Designing a nanobody against the UvrC GIY-YIG domain

A surface that mixes charged and oily side chains poses a chemical problem: a binder gains by shielding the oily ones from water, but pays for any polar group it buries without a partner. The site studied here is such a surface, formed by helices, strands and loops in the GIY-YIG domain of UvrABC system protein C from Methanococcoides burtonii.

Target sequence: ELPGVYLMKDISDNIIYIGKAKSLKKRVSQYFQSSKNHSSKTRAMVRKIADVDYIVTESEVAALILEANLVKKNRPHYNI

Starting nanobody (VHH): DVQLQASGGGSVQAGGSLRLSCVASQNILNILVAGWYRQVPGSQRERVALIKGDRIAYAGSVEGRFTISRDNAKNSIYLQMNNLKPEDSAVYYCRALSPYLYWGQGTQVTVSS

Here is the predicted structure of the unmutated complex.
């Protein structure tokens, strides 16, 4: 229900994926649902997730811009 | 929703020990990752210890002194803190990923020299 950016981190505190959502809680929970709905790459990433950080933004547009900047800066393994 | 209740903070002399406890309001068996973080005023919250299944990670500054453990039957996560130093003074928070991210209320730890 809150828009923003989420940062998936592994147990070593490395950022492994950055994404945006219009509802952060809903989007993050979808990653932990049945593997039937996930690609092999997504399943591999989910097994590595040890932490998630959130940045709430004012709007979906702000989330899009922030996500793009953070991906460029951090170049996480599971982002294209 | 999972609610987390942290306790066990207090004041101790340097070299002392404290045991922090975090009790989940729901069945902890569905918690994917549990952990402890701490925050000193004016700084961001920092990871202290995490447990995910059989894997445990500690911050370097606490390794060898702190031990995280988990009791699924009691829906509890513990942090045993030994050989405390003044730089360990902070508000300590427990955190769970299940599958949403949940924080407990903080518990103050103060270590005097």
């Amino acid at each position: 229900e809150l828009p923003g950016v989420y940062l998936m981190k592994d147990i070593s505190d490395n950022i492994i994926y950055i994404g945006k959502a219009k509802s952060l809680k809903k989007r993050v929970s979808q990653y932990f649902q049945s593997s039937k709905n996930h690609s092999s790459k997504t399943r591999a990433m989910v097994r590595k997730i040890a932490d998630v950080d959130y940045i709430v933004t004012e709007s979906e547009v702000a989330a899009l811009i922030l996500e793009a900047n953070l991906v460029k800066k951090n170049r996480p393994h599971y982002n294209i | 929703d999972v609610q987390l209740q942290a306790s066990g903070g207090g004041s101790v002399q340097a070299g002392g020990s404290l045991r922090l406890s975090c009790v989940a309001s729901q069945n902890i068996l569905n918690i994917l990752v549990a952990g402890w973080y701490r925050q000193v005023p004016g700084s961001q919250r920092e990871r202290v210890a995490l447990i995910k299944g059989d894997r445990i990670a500690y911050a370097g500054s606490v390794e060898g002194r702190f031990t995280i453990s988990r009791d699924n039957a009691k829906n509890s996560i513990y942090l045993q803190m030994n050989n405390l130093k003044p730089e360990d003074s902070a508000v300590y928070y427990c955190r769970a990923l299940s599958p949403y991210l949940y924080w407990g209320q903080g518990t103050q730890v103060t270590v005097s020299s």

Every structure and outcome here comes from computation, not from an assay. Residues are numbered sequentially along each chain, not by an antibody scheme. Substitutions are always in the binder, and each variant is built on and compared with the current lead. The first lead is the starting nanobody, which the model cannot place reliably on the target.

1. What does R95A in CDR3 do? Result: It is predicted to be damaging. Neither version has a trustworthy bound structure, so contacts cannot explain the difference. The starting design remains the lead.

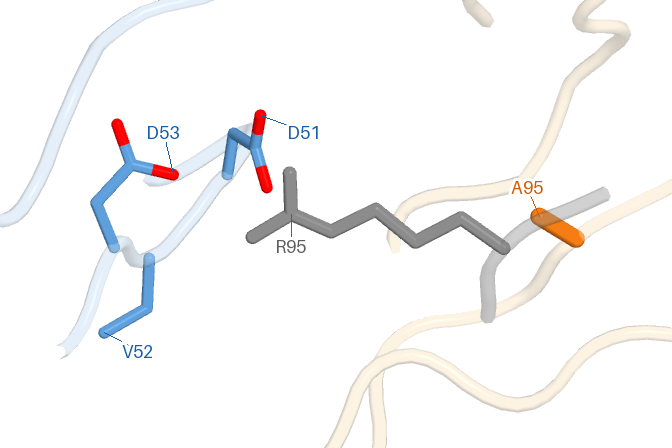
R95A near target D51, V52 and D53, with the old side chain gray, the new one orange and target residues blue. Here and below, any dashes link polar atoms that lie close in one sampled model; the text goes by what most predictions agree on, which may be fewer bonds.

2. How do V33A in CDR1, with R95K and Y100F in CDR3, fare together? Result: Predicted binding is greatly improved, and this becomes the current lead. A defined complex emerges. Binder K95 lies against target D51, forms salt bridges with D51 and D53, and hydrogen-bonds to the V52 backbone, so its positive charge has acidic partners. Binder A33 rests on target A50, and binder F100 on target K25 and S29. The credit cannot be divided from this variant alone.

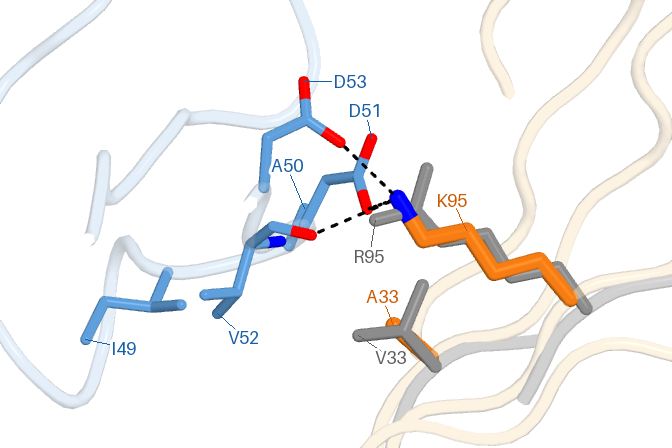
R95K and V33A beside the target stretch from I49 to D53.

3. What follows from K52P in CDR2? Result: The variant is a far poorer predicted binder and is dropped. Binder K52 hydrogen-bonds to the backbone of target R47 and I49 and lies along I49 and A50. With proline, no reliable placement remains. Proline cannot donate hydrogen bonds and may also distort the loop.

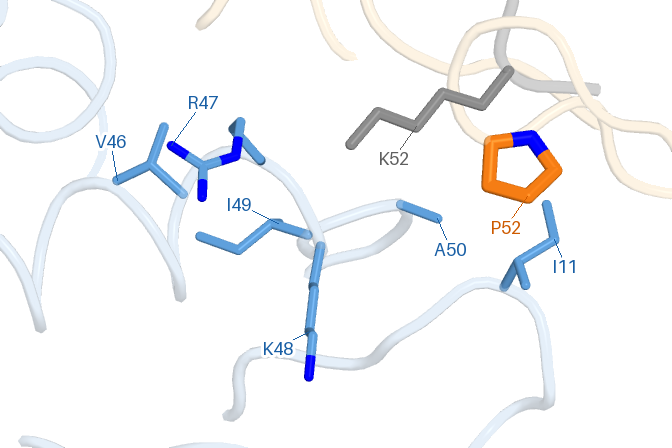
K52P laid onto the earlier design's pose, with target I11 and V46 to A50.

4. Does L32I in CDR1 matter? Result: It is predicted to be advantageous and is carried forward. Both isomers touch target F32, while binder P99 gains contact with target S29. Branching nearer the backbone may seat the loop better against the aromatic ring.

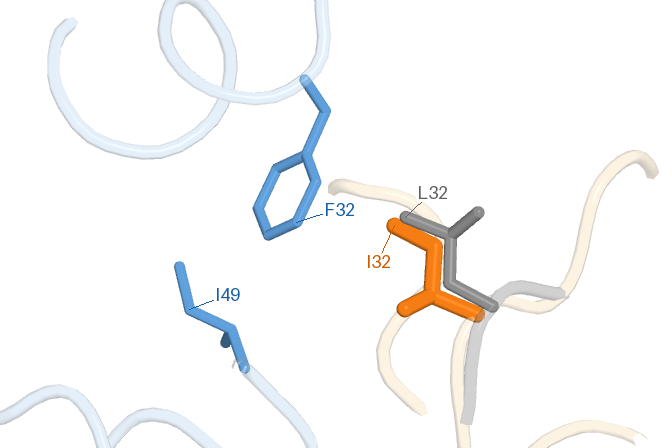
L32I with target F32 and I49.

5. What is the effect of L101W in CDR3? Result: Predicted binding falls sharply, so leucine stays. The leucine touches target Y54, whereas tryptophan lies on target D51 and V52, hydrogen-bonding to the former and to the backbone of the latter. Binder F100 picks up target Y54, but binder K95 and L97 lose packing on target D51 and V52 respectively, and binder R47 loses its bond to the target D10 backbone. The large ring seems to crowd its neighbors.

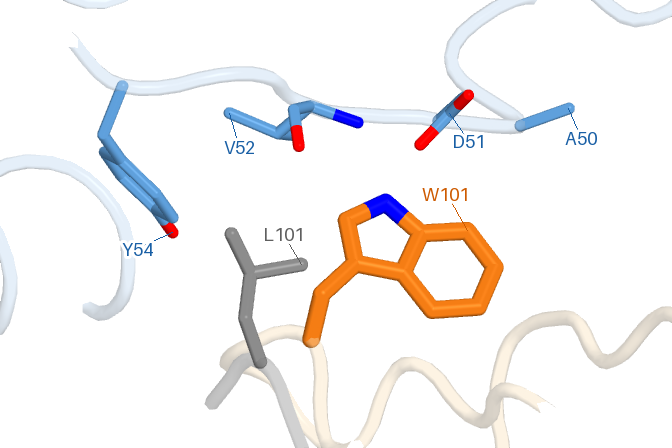
L101W with target A50, D51, V52 and Y54.

6. How does K95L in CDR3 compare? Result: It scores far below the current lead in the prediction and is discarded. Leucine cannot reproduce lysine's salt bridges to target D51 and D53 or its bond to the V52 backbone, which plausibly explains why the complex becomes uncertain.

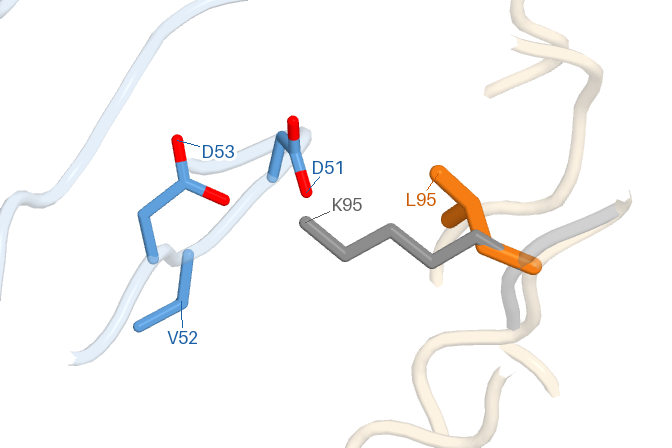
K95L laid onto the earlier design's pose, with target D51, V52 and D53.

7. What does A33S in CDR1 bring? Result: It is predicted to be tolerated, with no clear gain, so alanine stays. Serine trades packing on target A50 for a hydrogen bond to its backbone. Binder D1 gains a salt bridge with target K25, and binder F100 shifts from target S29 to Y54, while binder R55 and K95 lose packing on target I11 and D51. These changes appear to balance.

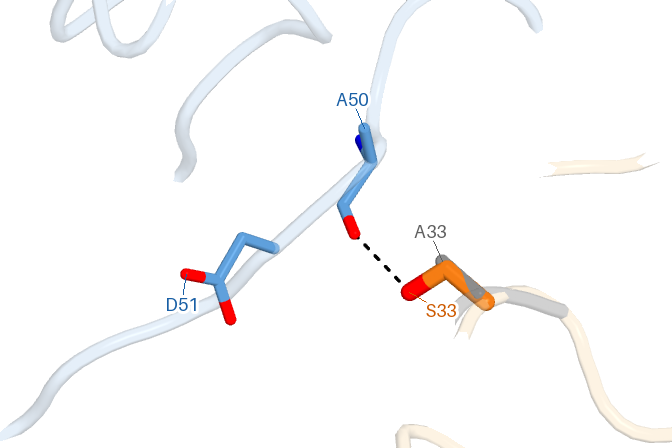
A33S with target A50 and D51.

8. How does K52Q in CDR2 fare? Result: Predicted binding is much reduced, and lysine is kept. Glutamine retains contact with target A50 and the bond to the I49 backbone, but loses the R47 backbone bond and the packing on I49. A longer, charged donor probably suits these backbone oxygens better.

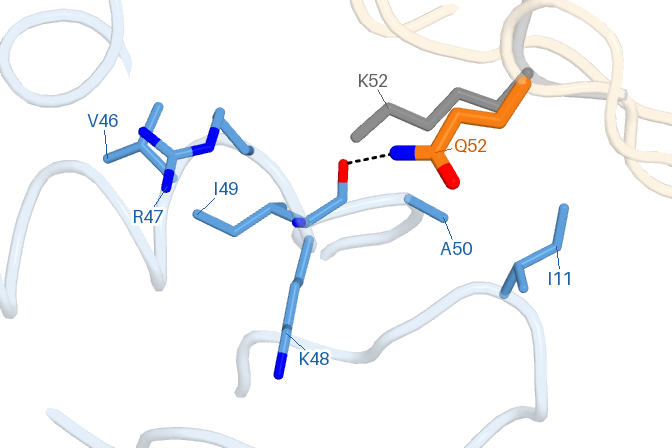
K52Q with target I11 and V46 to A50.

9. What happens with K95R, which restores the starting residue in CDR3? Result: It is predicted to be very damaging and is not adopted. Arginine keeps the salt bridges to target D51 and D53 and the V52 backbone bond, losing only packing on D51. That hardly explains so large a fall, though the broad guanidinium group may fit less well than lysine's compact tip. This reversal suggests that R95K mattered in variant 2.

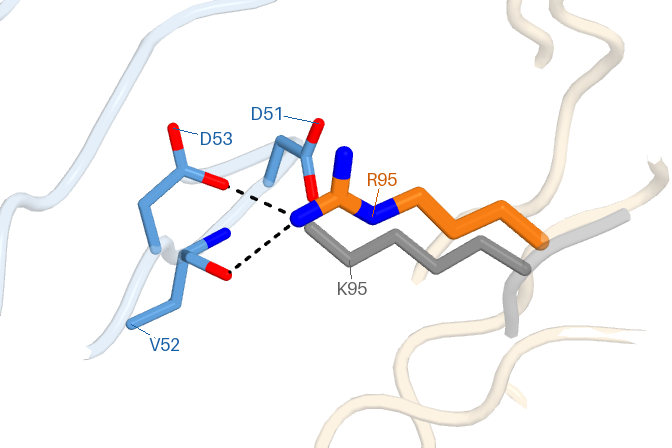
K95R with target D51, V52 and D53.

10. What does I32F in CDR1 do? Result: The variant is a poorer predicted binder, so isoleucine stays. The new ring still meets target F32, but packing on target D51 passes from binder K95 to binder L97. The extra bulk may nudge the interface out of register.

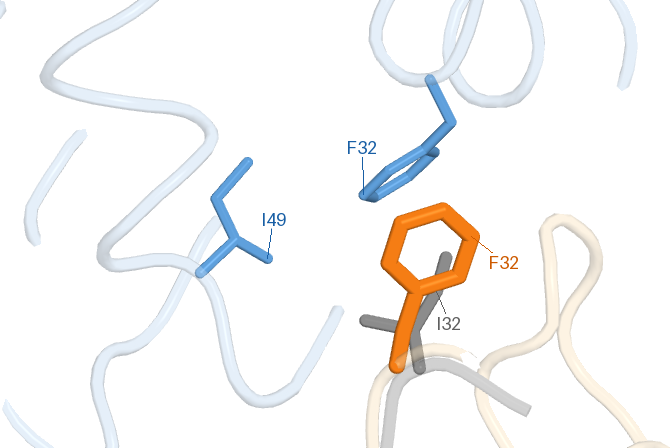
Binder I32F with target F32 and I49.

11. How does K95N in CDR3 compare? Result: Predicted binding drops steeply, leaving the current lead in place. Short, neutral asparagine only grazes target D51, losing the salt bridges and backbone bond, and binder F100 leaves target S29. Polarity without reach or charge seems insufficient.

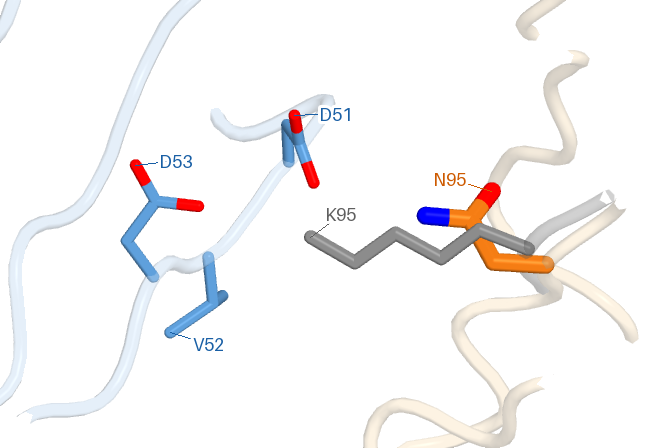
K95N with target D51, V52 and D53.

12. What do K95H, L97V and L101W do together in CDR3? Result: The combination is predicted to be highly damaging and is set aside. Histidine hydrogen-bonds to target D51 but makes no salt bridge. Valine touches target D51 instead of F32 and V52, tryptophan keeps leucine's contact with target Y54, and binder R47 loses its salt bridge to target D51. L101W is unfavorable alone, but the shares of blame here are unknown.

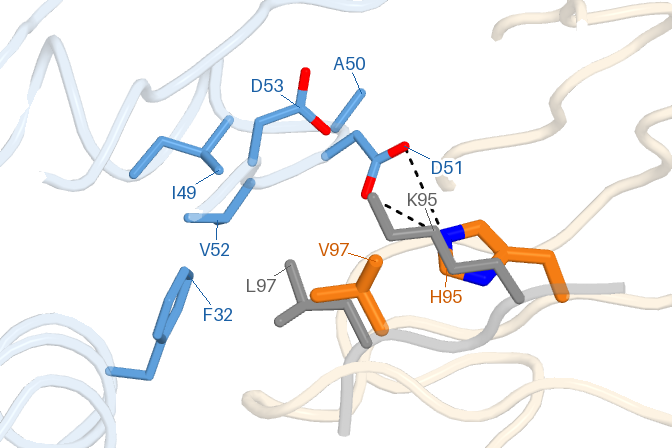
L97V and K95H with target F32 and I49 to D53.

13. What follows from K52L in CDR2? Result: This is a much poorer predicted binder, and the model can no longer place it with confidence. Leucine offers a hydrocarbon surface but no side-chain donor for the backbone of target R47 and I49. As with proline and glutamine, losing the charged tip is a likely cause. Lysine stays.

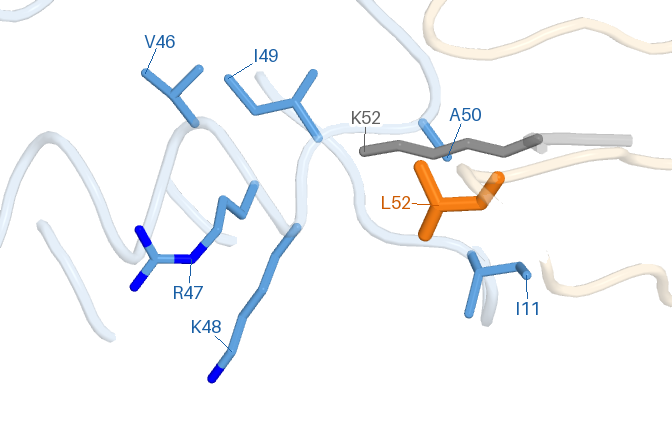
K52L laid onto the earlier design's pose, with target I11 and V46 to A50.

14. Does R55S in CDR2 matter? Result: Predicted binding is reduced, so arginine is retained. Its long side chain covers target I11, which serine only brushes, and binder F100 also loses target S29. Arginine's value here may lie in its hydrocarbon stem.

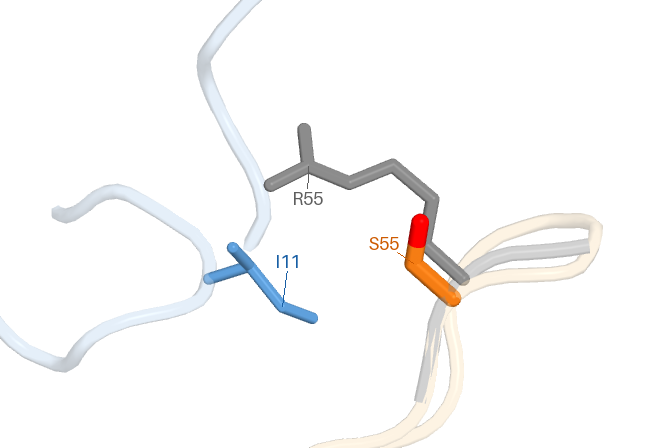
R55S with target I11.

15. What is the effect of P99D in CDR3? Result: The variant scores above the current lead in the prediction and replaces it. Proline rests on target S29 and F32, while aspartate only skims these, K25 and V28. However, binder F100 leaves target S29 and gains L24, V28 and Y54. Removing proline's constraint may let the neighboring ring settle among these hydrophobic residues.

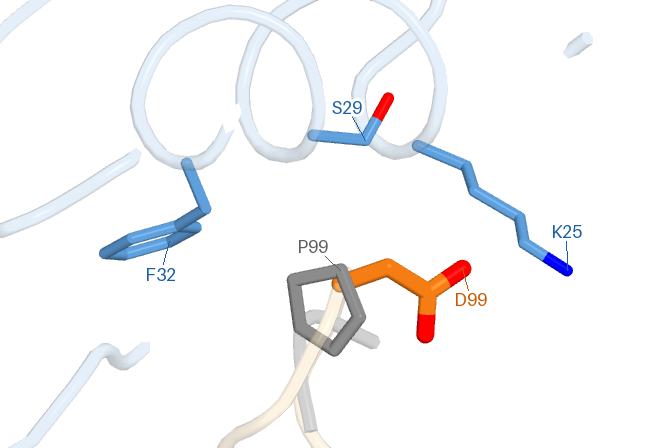
P99D with target K25, S29 and F32.

16. How do L97Y, F100E and L101G fare together in CDR3? Result: Predicted binding is greatly reduced, no dependable complex remains, and none is kept. In the current lead, these positions cover target F32 and V52 (from L97), L24, K25, V28 and Y54 (from F100), and V52 and Y54 (from L101). Adding bulk, charge and flexibility at once probably disrupts this largely hydrophobic patch, though no single substitution can be blamed.

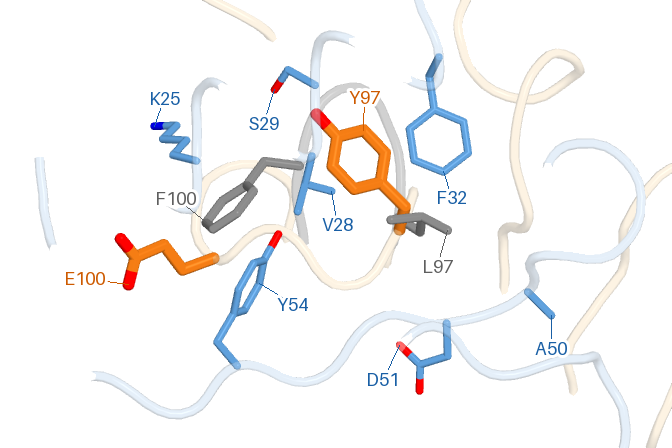
L97Y and F100E with target K25, V28, S29, F32, A50, D51 and Y54.

17. What does L101A in CDR3 do? Result: It is predicted to be advantageous and becomes the current lead. Alanine keeps contact with target V52 and gives up Y54. Binder L97 gains target A50, and binder D99 forms a backbone-to-backbone hydrogen bond with target S29, although binder K52 loses packing on target I49. Given tryptophan's result, a small side chain may leave the loop room to close in.

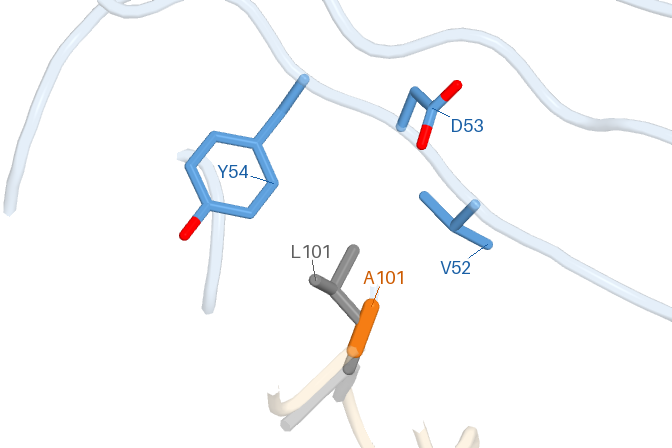
L101A with target V52, D53 and Y54.

Variant 17 is the best design overall, carrying L32I, V33A, R95K, P99D, Y100F and L101A. It is a far better predicted binder than the start, with a confidently modelled interface.

Final sequence: DVQLQASGGGSVQAGGSLRLSCVASQNILNIIAAGWYRQVPGSQRERVALIKGDRIAYAGSVEGRFTISRDNAKNSIYLQMNNLKPEDSAVYYCKALSDFAYWGQGTQVTVSS

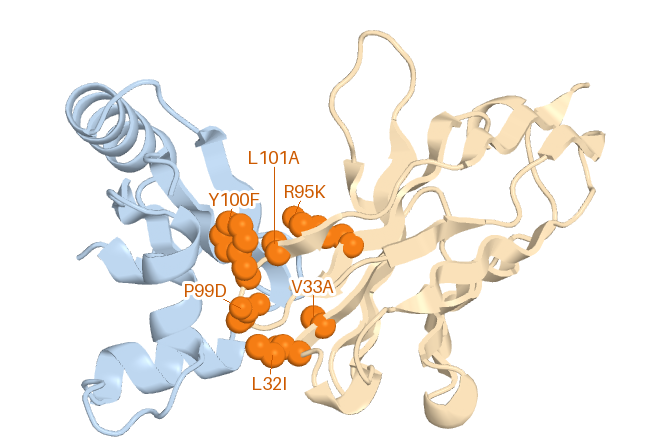
The whole final complex, with the target pale blue, the binder pale orange and side chains that differ from the start as orange spheres.

What does this target want from a binder? The predictions favor lysine at binder position 95, facing target D51 and D53, and at 52, facing the backbone of target R47 and I49. Every replacement tried for either lysine fares far worse, even arginine at 95. Binder framework residues add modelled polar contacts, untested by substitution: Y37 to target D51, R47 to target D13 and D51, and D1 to target K25.

Around these, the predictions favor well-fitted hydrophobic contacts: binder I32 and L97 on target F32, binder F100 among target L24, V28 and Y54, and the long binder R55 over target I11. The evidence for L97 and F100 comes only from contacts and combined substitutions. Small residues suit binder positions 33 and 101, and aspartate is preferred to proline at 99. The changes to avoid are replacing either lysine, putting phenylalanine at 32 or tryptophan at 101, and shortening 55 to serine.